The target was a bacterial ferric uptake regulator of the Fur family.

Target sequence: MMQQAQKLRMTTQRQVILDELKRLKSHPTAGELCEIVRRRLPRISLGTVYRNLEILSRTGHIQKIDVAGVEMRFDGDTSDHYHVRCLGCGAVADLEMALSSQLELEANRQSDFQITGHRVEFVGLCPACQDKKSRH

Starting binder sequence: MDEEVREDIKEFIKYMKEDIKNNKLDFSELGKAKKTLKYILKDFEEFDNDKGEDLKEELKEILKLIEKLEQ

Predicted starting complex, target first:
Amino acid sequence: MMQQAQKLRMTTQRQVILDELKRLKSHPTAGELCEIVRRRLPRISLGTVYRNLEILSRTGHIQKIDVAGVEMRFDGDTSDHYHVRCLGCGAVADLEMALSSQLELEANRQSDFQITGHRVEFVGLCPACQDKKSRH
Amino acid sequence: MDEEVREDIKEFIKYMKEDIKNNKLDFSELGKAKKTLKYILKDFEEFDNDKGEDLKEELKEILKLIEKLEQ
């Protein structure tokens, strides 16, 4: 482990939020997560969920999936990896592919900036949306 | 408001002020931060004690600043 998660006070609400997010592969929005968490903590507010997601993200326990023009989604897996978003339904999934430095290498050939990173949005159609397209 | 919630809100305010001070928020991030602040402020309608009023005012000031930056 390289590091990273800072030590953090774990309230009951925060622990439930973290546990649910680490279990889910769906990369939920705050609203979607709030509905899931309400099954265990019926009175939790969306404001509490947002606050805890911000703190968990800042302390390295989760990551934000922040795509311009798209509602923020959250991922309990803090490793660097790529995501794909479905253009039909908005679902986000992990991609099992290695991060590539080739983009920075090529960009450095094209620029006088010292380029140190990239962000990539993959887009496509999830299997369910592919099936809808096939069935006219 | 209990003391754990109060401490969490103080930490959130600290992080938000750091991001603004260091110009770390682009337009998309400013909009999402504004939405987050509005939901957190809505929780203060449910707090029935005076311990949170200082924090509520700090959050309102941050929201005004973000709205100005979005401008």

All structures and changes in binding described here were predicted, not measured.

For the F47Y mutant, we'd expect stronger binding than for the starting design. Binder position 47 lay in a loop, and neither Phe nor Tyr kept up any contact with the target, so the contacts didn't explain the gain. This became the best design so far.

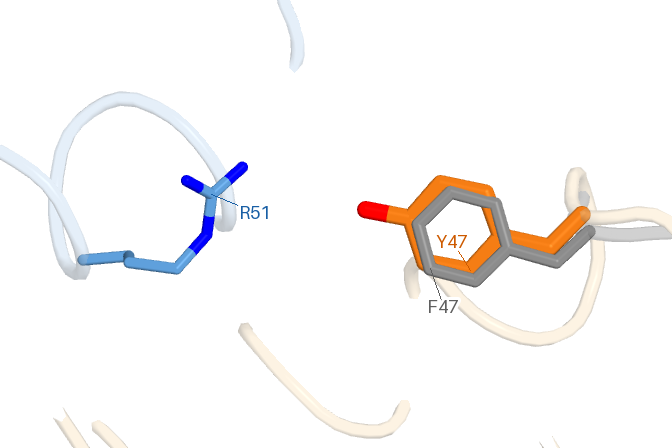
F47Y with target Arg51, showing the old side chain in gray, the new one in orange and the target in blue. Only one of the repeated predictions is pictured each time, with dashes for its possible hydrogen bonds; some don't hold up in repeat predictions, and the text doesn't count them.

E7W+D19N, by prediction, left the binder holding the target far less tightly. In binder helix 1, Trp7 lay against target Arg9, which Glu7 had only grazed. Asn19 escaped Asp19's repulsion from target Glu54 but lost its salt bridge to Arg58. That loss may have mattered, though neither mutation was tried alone. Both were dropped.

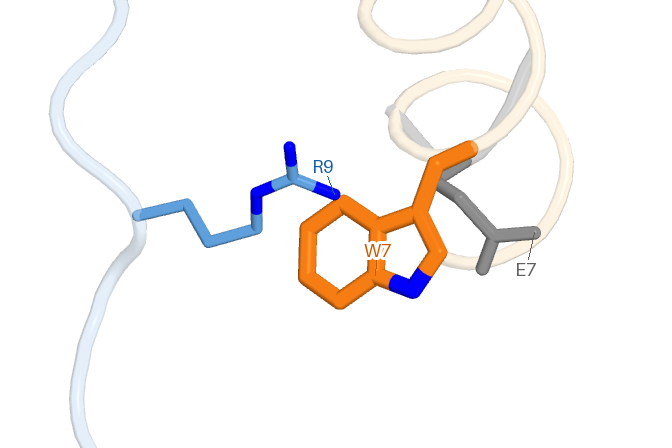
E7W beside target Arg9.

As for D8S, modelled binding improved, and the mutation was kept. Asp8, in helix 1, had formed salt bridges with target Arg9, Arg14 and Arg51; Ser8 hydrogen-bonded to Arg14 and Arg51 instead. Binder Glu11 now paired with Arg14 and touched target Ile55, while binder Phe12 reached Arg51. The smaller side chain probably let its neighbours settle against the target.

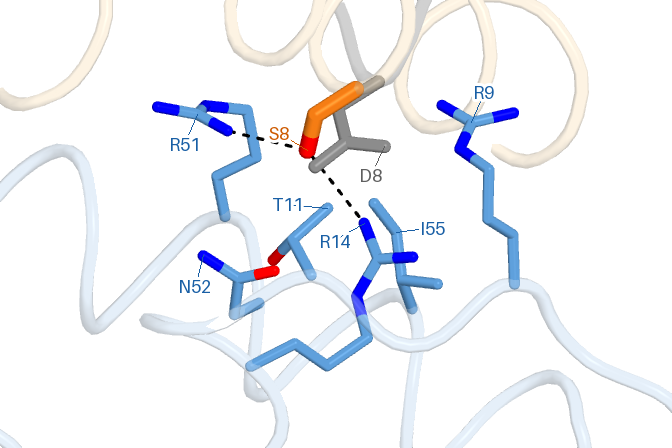
D8S among target Arg9, Arg14, Arg51 and Ile55.

The S8D+F12N mutant looked like a step backward in the prediction and was set aside. Asp8 regained salt bridges to target Arg14 and Arg51, but binder Glu11 lost its own. Asn12 merely brushed target Arg51, Glu54 and Ile55, where the Phe ring had rested. Undoing D8S presumably hurt, and losing the ring may have added to it.

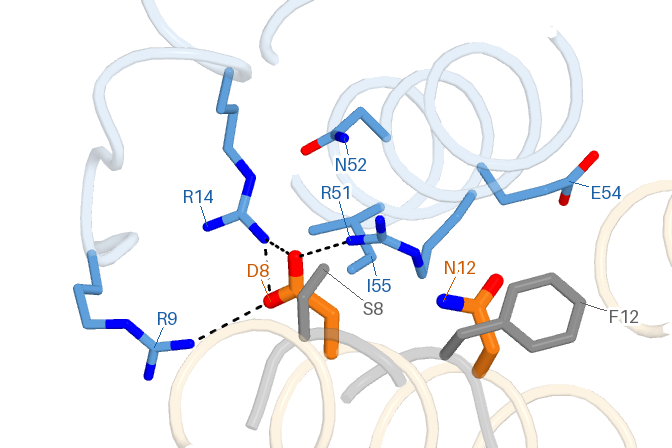
S8D+F12N with target Arg14, Arg51, Glu54 and Ile55.

With K32F+Y39H introduced in helix 2, predicted affinity rose, and both mutations joined the best design so far. Lys32 had made a salt bridge to target Asp66 and hydrogen bonds to the backbone of Val67 and Val70. Phe32 instead nestled among target Ala30, Tyr50, Leu53, Glu54, Met72 and Phe74, a largely hydrophobic patch suited to an aromatic ring. Binder Asp26 gained a salt bridge to target Arg119, and binder Ser28 a hydrogen bond to Asp66. His39 kept Tyr39's contacts with target Leu46 and Tyr50, so the visible change centred on position 32, although its contribution wasn't isolated.

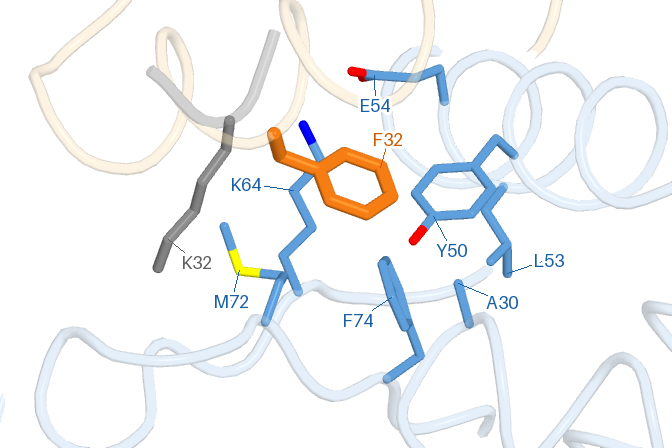
K32F among target Ala30, Tyr50, Leu53, Met72 and Phe74.

For S8Y, we'd expect far weaker binding than for the best design so far. Ser8 had hydrogen-bonded to target Arg14 and Arg51, whereas the mutant couldn't be placed reliably on the target. Since Ser had also beaten Asp, I suspect there was little room here. Ser8 stayed.

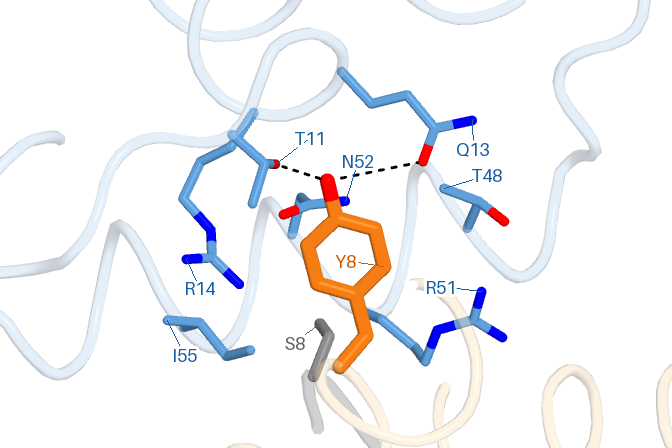
S8Y with target Thr11, Arg14, Arg51 and Asn52.

K35E+I40Q probably left the binder holding on about as tightly, going by the prediction, and wasn't adopted. In helix 2, Glu35 leaned on target Tyr50 as Lys35 had, despite the reversed charge. Gln40 kept Ile40's contact with target Arg51 and added a hydrogen bond.

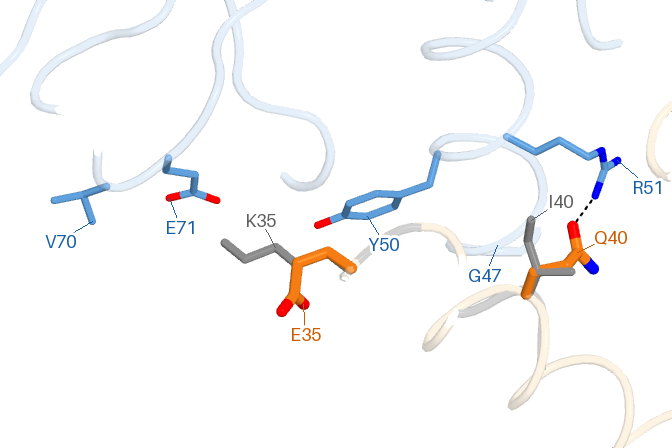
K35E+I40Q with target Tyr50, Arg51 and Glu71.

As for I40Q alone, computed binding was essentially unaffected, and Ile40 was retained. The hydrogen bond to target Arg51 appeared again, but perhaps only repaid the cost of stripping water from the amide. By comparison with the double mutant, K35E seemed roughly neutral too.

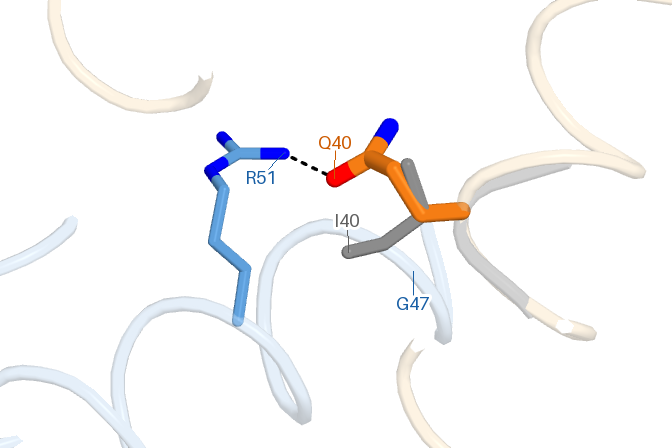
I40Q beside target Gly47 and Arg51.

Honestly, K10E looked like a wash in the prediction, and it wasn't kept. Neither Lys nor Glu at this helix 1 position engaged the target steadily, so the new acid apparently gained nothing from the target's arginines.

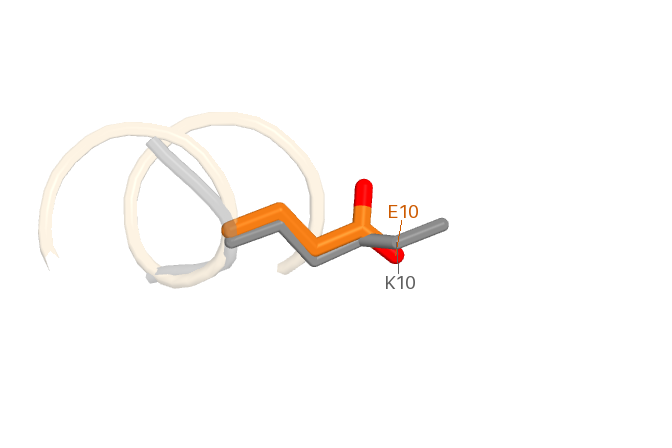
K10E, with no target residue near enough to draw.

With T36A introduced, predicted affinity held steady. Ala36, in helix 2, still touched target Tyr50 but no longer Glu54, which binder Met16 now met. Binder Glu11 picked up target Ile55, while binder Asp26 lost its salt bridge, among other shifts. These seemed to cancel out, and Thr36 stayed.

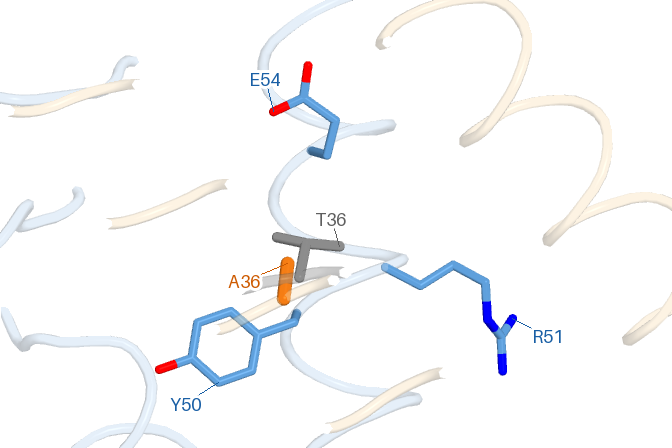
T36A with target Tyr50, Arg51 and Glu54.

For I9L, we'd expect binding on par with the best design so far. Both isomers rested against target Arg51 from helix 1, suggesting that the branching of this hydrophobic side chain mattered little. Ile9 was retained.

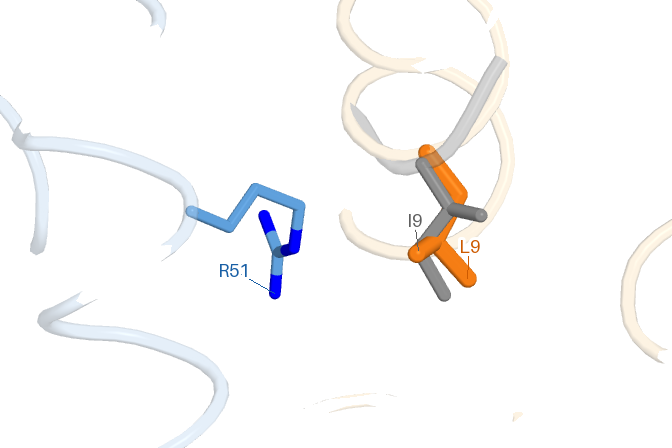
I9L beside target Arg51.

F12Y+E29D was predicted to leave the binder's grip about as tight, and wasn't carried forward. Tyr12 preserved the ring's contacts with target Arg51 and Glu54 and added Ile55. In helix 2, Asp29 formed a salt bridge with target Lys64, which Glu29 had scarcely reached. The added contacts brought no evident net benefit.

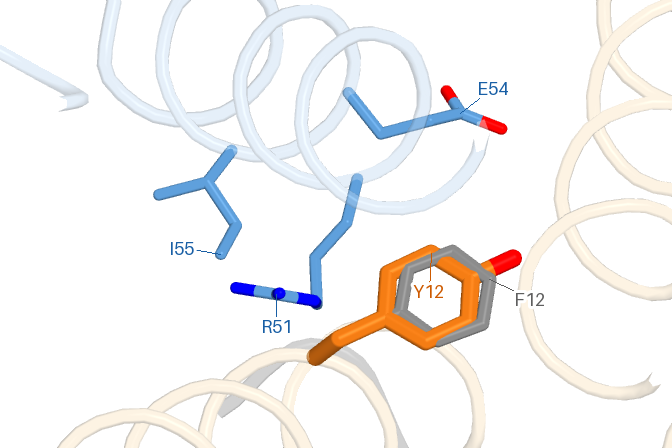
F12Y with target Arg51, Glu54 and Ile55.

In the case of F32G+H39F, modelled binding suffered badly, and the pair was rejected. No dependable bound arrangement emerged, so the new contacts couldn't be read. Gly32 removed the ring from the target's hydrophobic patch and may also have loosened helix 2. Phe39 seemed the milder change, given that Tyr and His had both fitted there, but the effects weren't separated.

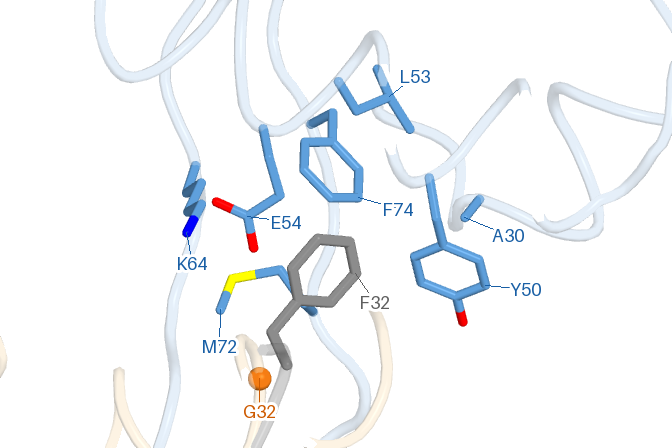
F32G among target Ala30, Tyr50, Leu53, Met72 and Phe74.

The I40H mutant looked like a large step backward in the prediction and was discarded. Like Gln, His40 kept Ile40's contact with target Arg51 and added a hydrogen bond. Elsewhere, however, binder Phe32 lost target Leu53, binder Asp26 lost target Arg119, and binder Asp19 no longer lay snugly against target Arg58. The rigid ring may have nudged the binder out of position where Ile and Gln did not.

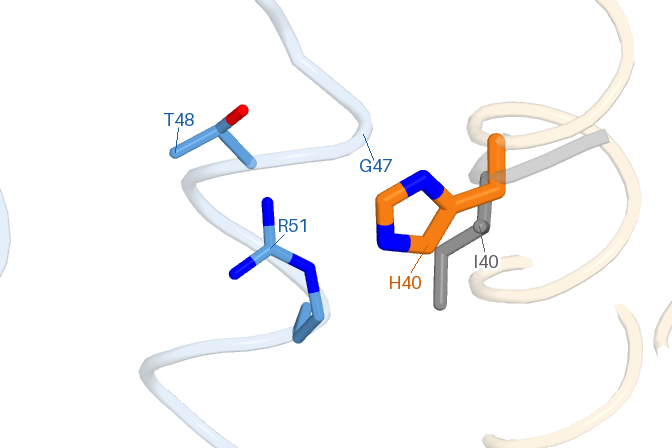
I40H with target Gly47, Thr48 and Arg51.

With D26I introduced, computed affinity hardly moved, and Asp26 stayed. In the binder's loop, Ile26 only skimmed target Arg119, giving up the salt bridge, while binder Glu29 gained one with target Lys64. The Arg119 pairing thus appeared dispensable, or at least replaceable.

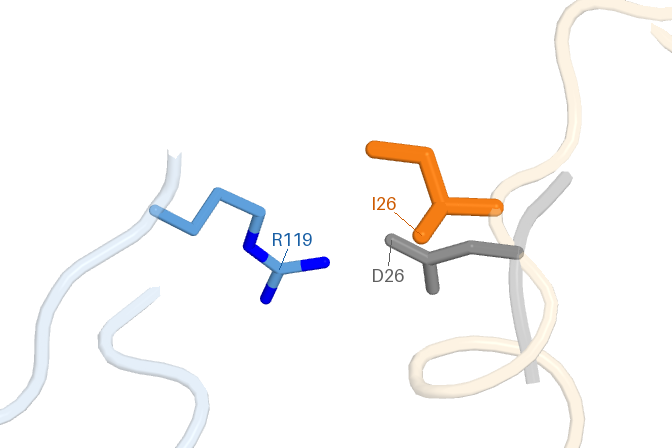
D26I beside target Arg119.

For M16E+H39D, we'd expect much weaker binding than for the best design so far, and neither mutation was kept. Met16, in helix 1, had just reached target Glu54, and His39 had lain against target Leu46 and Tyr50. The mutant's placement was uncertain. Glu16 might have repelled Glu54, and Asp39 might have been a poor partner for that nonpolar surface.

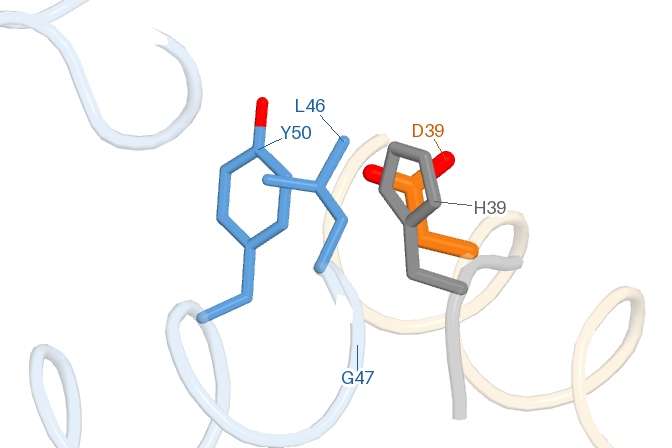
H39D with target Leu46, Gly47 and Tyr50.

F12K, by prediction, left the binder attached far less tightly, so Phe12 remained. Its ring had spanned target Arg51 and Glu54, whereas the Lys mutant gave no trustworthy complex. Losing the ring and putting a positive charge beside Arg51 plausibly outweighed any attraction to Glu54.

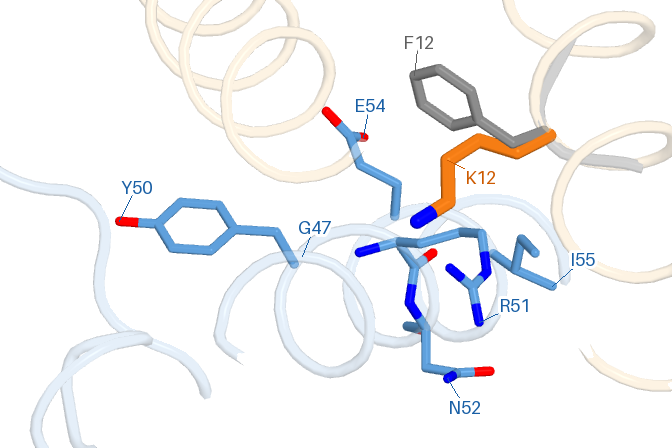
F12K laid onto the earlier design's pose, with target Arg51, Glu54 and Ile55.

The best design overall carried D8S+K32F+Y39H+F47Y and was predicted to bind far better than the starting design, with a confidently modelled interface.

Final sequence: MDEEVRESIKEFIKYMKEDIKNNKLDFSELGFAKKTLKHILKDFEEYDNDKGEDLKEELKEILKLIEKLEQ

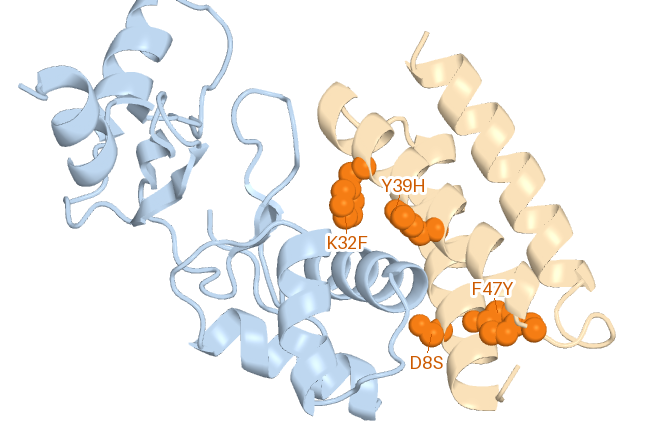
The final complex, with the target in pale blue, the binder in pale orange and the mutated side chains as orange spheres.

The predictions favored a binder that laid two helices around the target's helical stretch from Leu46 to Thr59. On binder helix 1, they preferred a small hydrogen-bonding residue at position 8, facing target Arg14 and Arg51, and an aromatic ring at 12. Acids flanked these, with binder Glu11 meeting target Arg14, and binder Glu18 and Asp19 meeting target Arg58. On helix 2, the favored designs had Phe32 in the hydrophobic patch, a ring at 39 against target Leu46 and Tyr50, and Ile or Gln at 40. Binder Tyr47 helped for no visible reason.

The predictions argued against Tyr at binder position 8, Lys at 12 and His at 40. The pairs E7W+D19N, S8D+F12N, F32G+H39F and M16E+H39D also fared poorly. Binder positions 9, 10, 26, 29, 35 and 36 tolerated the substitutions tried, and an extra hydrogen bond or salt bridge was no guarantee of tighter predicted binding.